# Nanobody mutations against a Cyanovirin-N domain-containing protein

Target, a Cyanovirin-N domain-containing protein: MNGTKDLRIQETPWGETILSGQCRYNNNEWDYTYSEMSLDGCLGDEHGNFIWGGHDFTRRARPGSIRFAYEQQTREPILRAELEGDFRGDFSGRDVNLKERIANRGGHLQL

Starting nanobody, numbered sequentially along the chain: QWQLVESGGGLVQAGGSLRLSCTASGFTFSISYMGWYRQTAGNEREWVAFITPGGTPNYADSVKGRFTISRDNAKNTVYLQMNSLKPEDTAVYYCAALEITPTSSNTYWGQGTPVTVSS

Backbone model:
Amino acid sequence: MNGTKDLRIQETPWGETILSGQCRYNNNEWDYTYSEMSLDGCLGDEHGNFIWGGHDFTRRARPGSIRFAYEQQTREPILRAELEGDFRGDFSGRDVNLKERIANRGGHLQL
Amino acid sequence: QWQLVESGGGLVQAGGSLRLSCTASGFTFSISYMGWYRQTAGNEREWVAFITPGGTPNYADSVKGRFTISRDNAKNTVYLQMNSLKPEDTAVYYCAALEITPTSSNTYWGQGTPVTVSS
Repeated sequence: MNGTKDLRIQETPWGETILSGQCRYNNNEWDYTYSEMSLDGCLGDEHGNFIWGGHDFTRRARPGSIRFAYEQQTREPILRAELEGDFRGDFSGRDVNLKERIANRGGHLQL
Repeated sequence: QWQLVESGGGLVQAGGSLRLSCTASGFTFSISYMGWYRQTAGNEREWVAFITPGGTPNYADSVKGRFTISRDNAKNTVYLQMNSLKPEDTAVYYCAALEITPTSSNTYWGQGTPVTVSS
């Protein structure tokens, strides 16, 4: 994800996952500003799979299973969770590359 | 040193209204996510509503159209206006906050205010 660093996630007490980090707001490599966005506004759970354009994936995830990490070799920003499928208690490990739809636009994390 | 102080709970007849308030101190309210959850007599814990630092409200399906969350950054206070109350809204309502900074996050929990909706 171009022009970003120190991305991380936090869960709210109300079942929402917030992505935050430092975003470059001009062509100067030293000019960063803090930005955050809700992932539950753009990601859902469809049959136990992440779906862009959905919502509220956090409440469909196994408690404590939501993780963020940069992939070691590619440095891509990967979100991981165990998502519930069509049957209660049927969780499967899933990942999604946040770079697929999220970008830094002028210092702001957005779709 | 931080505090979340809830007020406005009580007994009300079905169809009535209550306004809950939660006043914060000891952390940076203006950058915090603020919101409410409730615990019913059956010990079910349910989120109710939260509001982003920028003022965008979010509601559980069970309260949409009946409850309104708002914030006043000058008073470090979040409000929950509860209209068209039903007996199933009976619960202890808890205020909560999530303060996210570039280097840390902190979650703060209130002690709760009871709401009883009689039929």

All structures and binding effects here are computed predictions, not measurements.

1. Problem: Binder Y33 in CDR1 rests against target W14, I18 and E36 and hydrogen-bonds to E36, while binder T103 in CDR3 grazes target R8. True or false: Y33L with T103W would outperform the parent (the best design so far)? Solution: False, it is predicted to underperform badly. No reliable pose emerges. Losing the tyrosine's ring and hydroxyl may be responsible, though T103W could contribute.

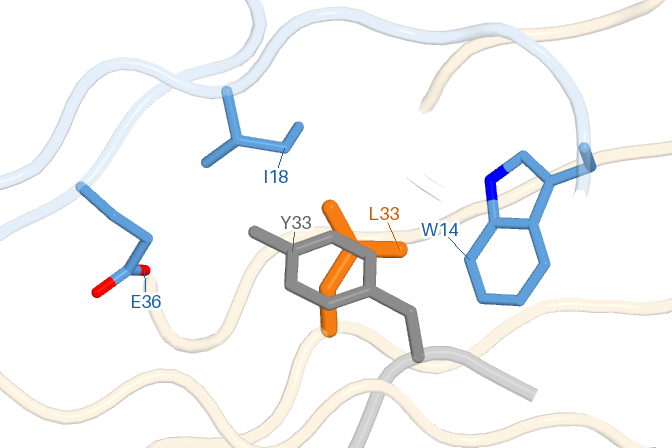
Y33L beside target W14, I18 and E36, with the old side chain gray, the new one orange and target residues blue. Each close-up shows one of several predicted models, with close polar atoms joined by dashes; the discussion ignores those that don't recur across predictions.

2. Problem: In the binder's CDR3, L98 contacts target T12, and S105 hydrogen-bonds to target Q10. Is L98R with S105F expected to increase affinity? Solution: No, a large decrease is expected. The binder cannot be placed with confidence, perhaps because one or both larger side chains crowd the target strand.

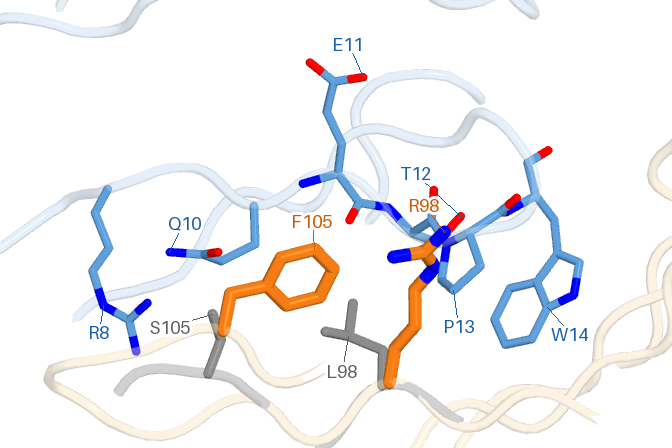
L98R and S105F overlaid on the parent's pose, near target Q10 and T12.

3. Problem: Binder L98 lies against target T12, and binder T101 in CDR3 makes a backbone hydrogen bond with target R8. Does L98Q with T101Q help or harm binding? Solution: It harms predicted binding greatly. The pose is uncertain. Polar glutamine may be a poor substitute for leucine's hydrophobic packing, but the two mutations are not separated.

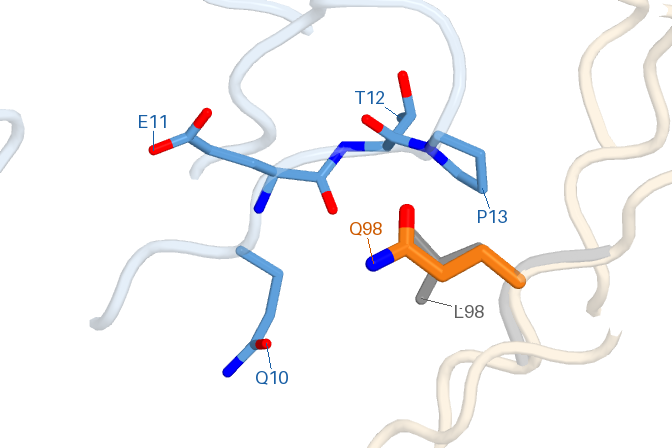
L98Q overlaid on the parent's pose, near target Q10 through P13.

4. Problem: Binder F50 in CDR2 contacts target W14 and E16, and binder T101 has its backbone bond with target R8. Is F50V with T101Q a help, a hindrance or neither? Solution: A major hindrance, as modelled. No dependable complex results. Valine may be too short to replace the ring against target W14, although T101Q may also matter.

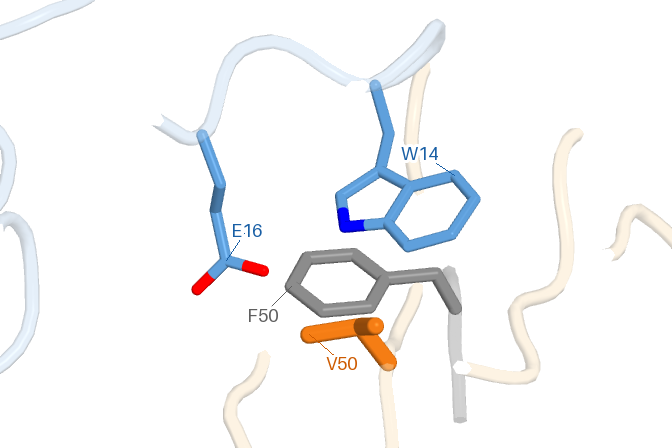
F50V beside target W14 and E16.

5. Problem: Binder I100 in CDR3 sits against target Q10 and I18. What is the expected outcome of I100L? Solution: Improved binding is predicted, and this design becomes the parent. Leucine keeps both contacts and also reaches target E36. Moving the branch one carbon farther from the backbone probably fits this surface better while preserving hydrophobic character.

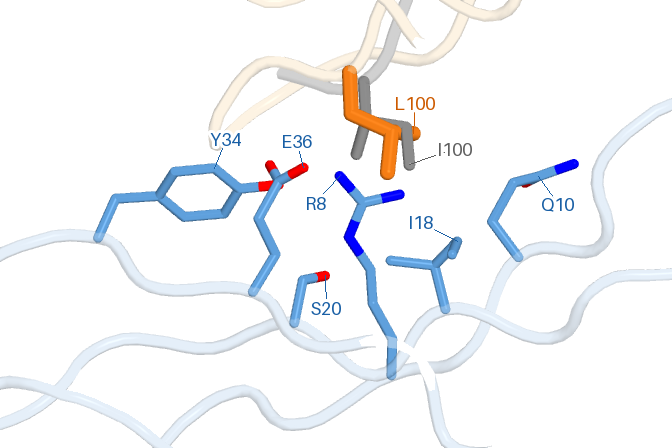
I100L among target Q10, I18 and E36.

6. Problem: Binder L100 now touches target Q10, I18 and E36, next to binder T101's backbone bond with target R8. If we make L100V and T101Y, do we lose affinity? Solution: Yes, predicted affinity falls steeply. The binder shifts, V100 retains only target Q10, and Y101 finds no steady partner. Binder Y33 trades target E36 for Q10 and T12, and binder L98 loses target T12. Valine's short reach, tyrosine's bulk or both may displace the loop.

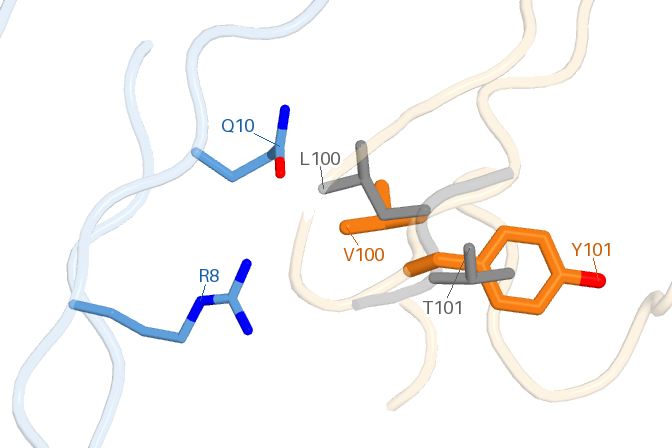
L100V and T101Y near target R8 and Q10, with the parent overlaid on the new pose.

7. Problem: In the binder's CDR3, S105 touches and hydrogen-bonds to target Q10, and T107 rests on target P13. True or false: S105A with T107I would outperform the parent? Solution: True, it is predicted to bind better, and both mutations carry forward. Binder A105 still contacts target Q10 without the hydrogen bond, while binder I107 only brushes target Q10, E11 and P13. The bond appears dispensable, but these contacts do not explain the gain.

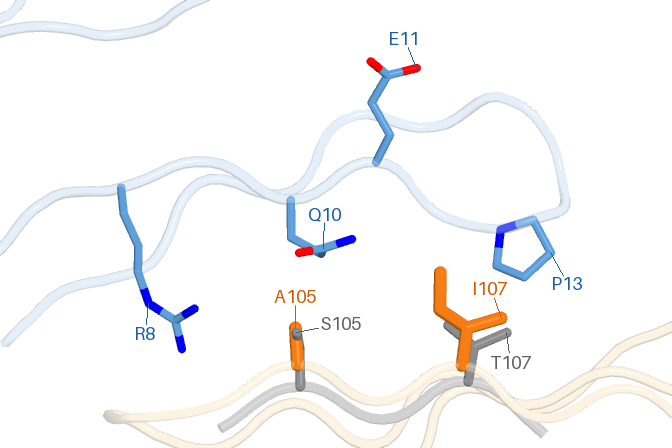
S105A and T107I near target Q10, E11 and P13.

8. Problem: Binder L100 fits against target Q10, I18 and E36. Is L100R expected to increase affinity? Solution: No, a sharp decrease is expected. No convincing pose is found. Although arginine could in principle pair with target E36, its length and charge probably suit the space beside hydrophobic I18 poorly.

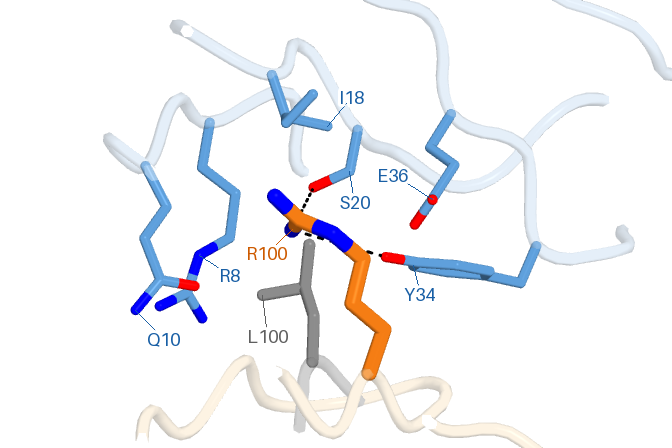
L100R among target Q10, I18 and E36.

9. Problem: Binder N58 in CDR2 just reaches target E16, and binder L98 now contacts target Q10 and T12. Does N58R with L98I help or harm binding? Solution: It does severe harm to predicted binding. The binder's placement becomes unreliable. Isoleucine's branch near the backbone may disturb packing, or arginine may fit badly; this design cannot distinguish them.

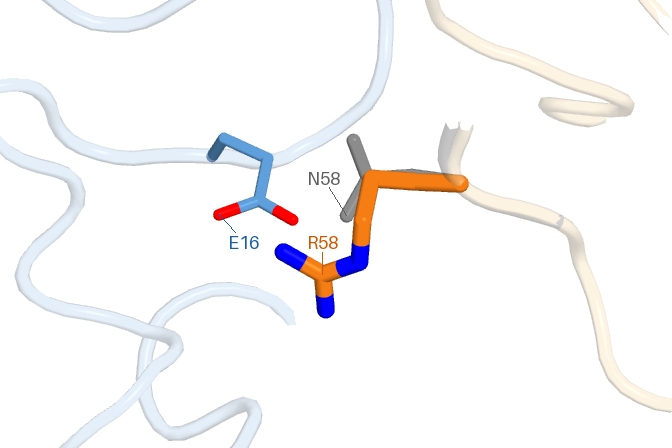
N58R overlaid on the parent's pose, beside target E16.

10. Problem: Binder A105 lies against target Q10. What is the verdict on A105T: help, hindrance or neither? Solution: A large predicted hindrance. There is no trustworthy pose. Since serine and alanine are both accommodated here, threonine's extra branch is a likelier obstacle than its hydroxyl.

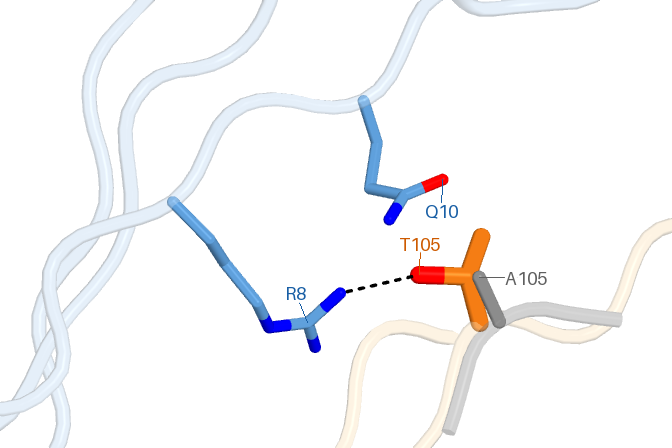
A105T beside target R8 and Q10.

11. Problem: Binder L98 meets target Q10 and T12. What binding outcome is expected from L98F? Solution: Greatly diminished binding is expected. The ring adds contacts with target P13 and W14, and binder Y37 also engages both, hydrogen-bonding to the P13 backbone. However, binder Y33, A96 and L100 lose their packing against target E36, P13 and Q10, respectively. The larger residue seems to gain local contact at the expense of the surrounding fit.

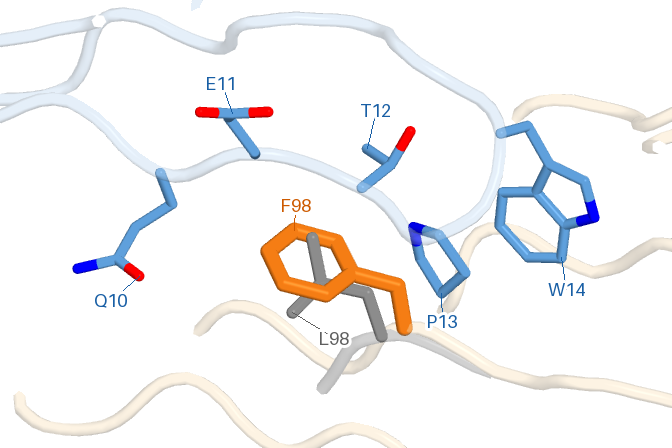
L98F alongside target Q10 through W14.

12. Problem: The methyl group of binder A105 touches target Q10. If we make A105Y, do we lose affinity? Solution: Yes, computed affinity drops heavily. No clear binding pose remains. As with threonine, the result suggests little spare room at this position.

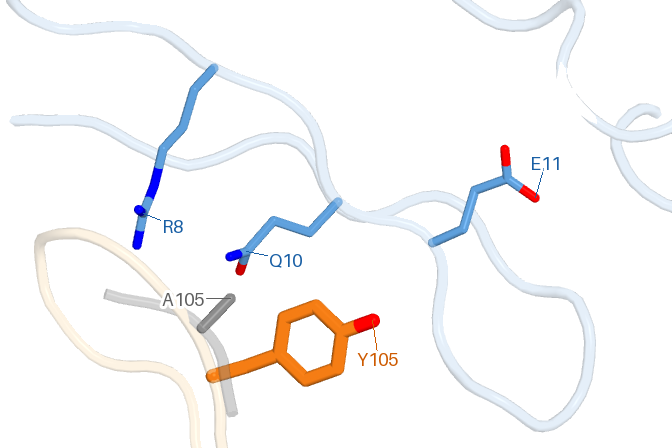
A105Y near target R8, Q10 and E11.

13. Problem: Binder L98 contacts target Q10 and T12, and binder A105 shares the Q10 contact. True or false: L98F with A105G would outperform the parent? Solution: False, it is predicted to fall far short. The pose is unresolved. L98F is already damaging alone, and glycine does not rescue it; glycine's own effect is unknown.

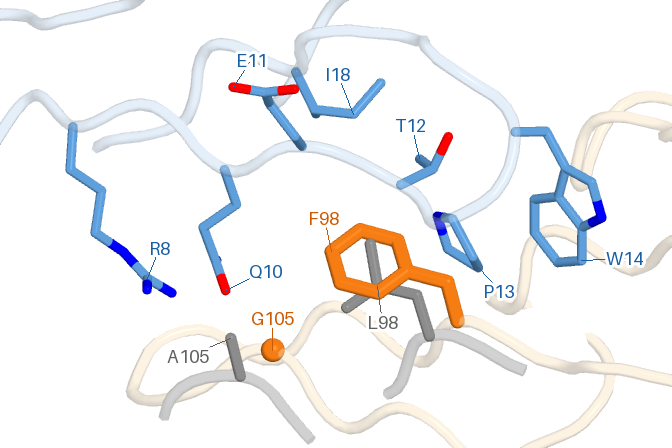
L98F and A105G near target Q10, T12, P13 and W14.

14. Problem: Binder M34 in CDR1 skims target W14, while binder F50 leans on target W14 and E16. Is M34S with F50I expected to raise affinity? Solution: No, a large decrease is expected. The complex cannot be modelled confidently. As with F50V, removing the ring may cost packing, though serine at the usually inward-facing position 34 could also unsettle the nanobody.

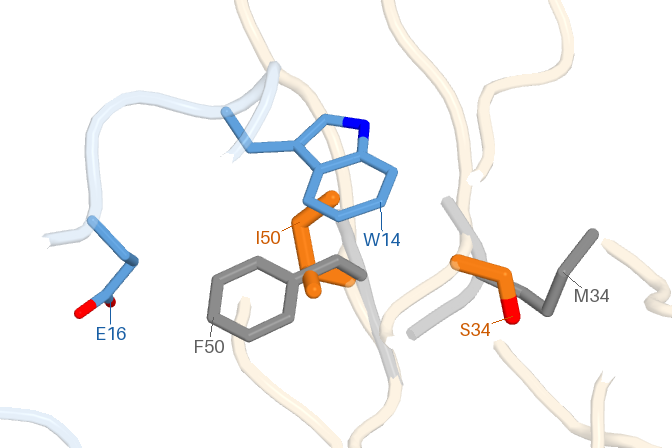
F50I and M34S overlaid on the parent's pose, near target W14 and E16.

15. Problem: Binder M34 and N58 make only glancing contact with target W14 and E16, respectively. Does M34V with N58K help or harm binding? Solution: It helps predicted binding, and this design becomes the parent. Binder V34 remains at the margin of target W14. Binder K58 lies against target E16 and forms salt bridges with target E16 and D56. These attractions plausibly outweigh repulsion from nearby target R59, although M34V may share the credit.

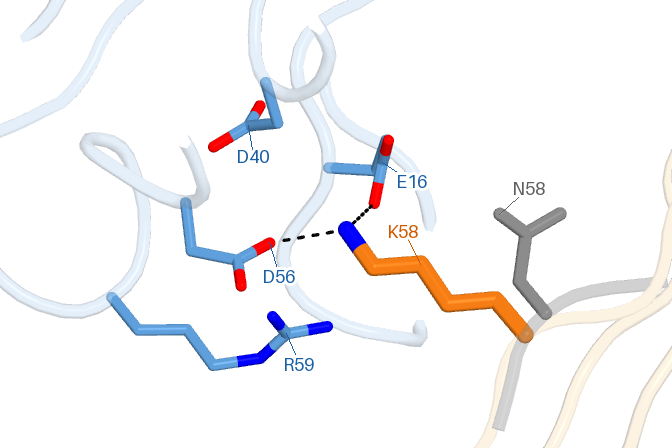
N58K among target E16, D40, D56 and R59.

16. Problem: Binder Y33 contacts target W14 and I18 and hydrogen-bonds to target E36; binder T101 has a backbone bond with target R8. If we make Y33M and T101M, do we lose affinity? Solution: Yes, modelled affinity falls markedly. The binder moves, leaving M33 against target T12 and M101 without lasting contact. Binder T52 gains a hydrogen bond to target E36, but binder F50's packing and K58's salt bridge with target E16 disappear. The tyrosine may anchor the pose, though neither mutation is tested alone.

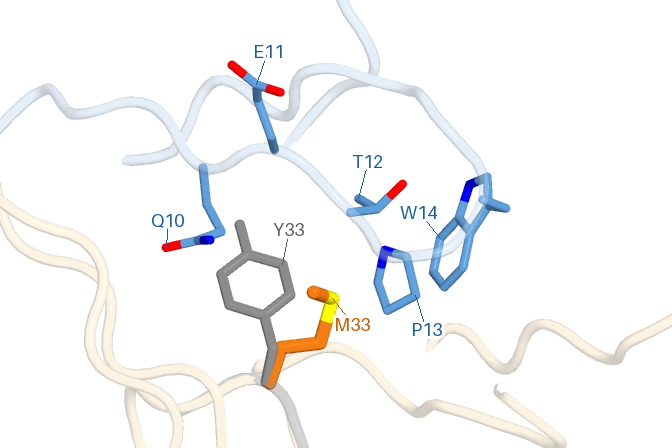
Y33M near target T12 and W14, with the parent overlaid on the new pose.

The best design is design 15, which carries M34V, N58K, I100L, S105A and T107I. It has a confidently modelled interface and is predicted to bind far better than the start.

Final sequence: QWQLVESGGGLVQAGGSLRLSCTASGFTFSISYVGWYRQTAGNEREWVAFITPGGTPKYADSVKGRFTISRDNAKNTVYLQMNSLKPEDTAVYYCAALELTPTSANIYWGQGTPVTVSS

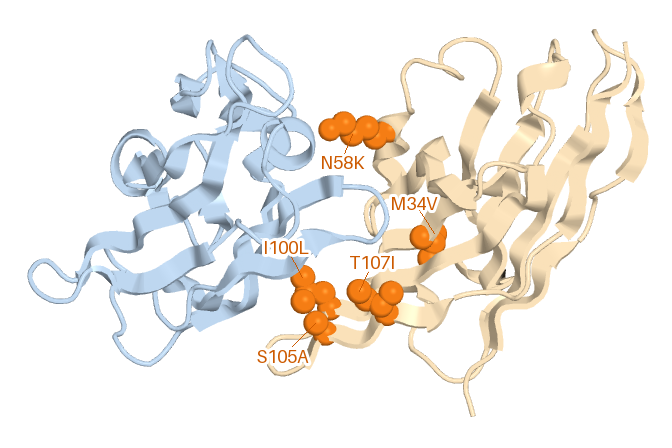
The final complex, with the target pale blue, the binder pale orange and side chains differing from the start as orange spheres.

The predictions favor a binder that surrounds target W14 with aromatic Y33, W47 and F50, with Y33 also hydrogen-bonding to target E36. Support for keeping Y33 and F50 comes from paired mutations, as does support for binder K58 near acidic target E16 and D56. Binder W47 is never varied, nor are A96, against target P13 and W14, and P102, against target Y34.

In the binder's CDR3, the predictions favor close shape matching: leucine at 98 against target Q10 and T12, leucine at 100 against target Q10, I18 and E36, and small alanine at 105 against target Q10. They disfavor phenylalanine at 98, arginine at 100, and threonine or tyrosine at 105. Keeping binder T101, with its backbone bond to target R8, also looks prudent, since every design replacing it fares far worse, though always alongside another mutation.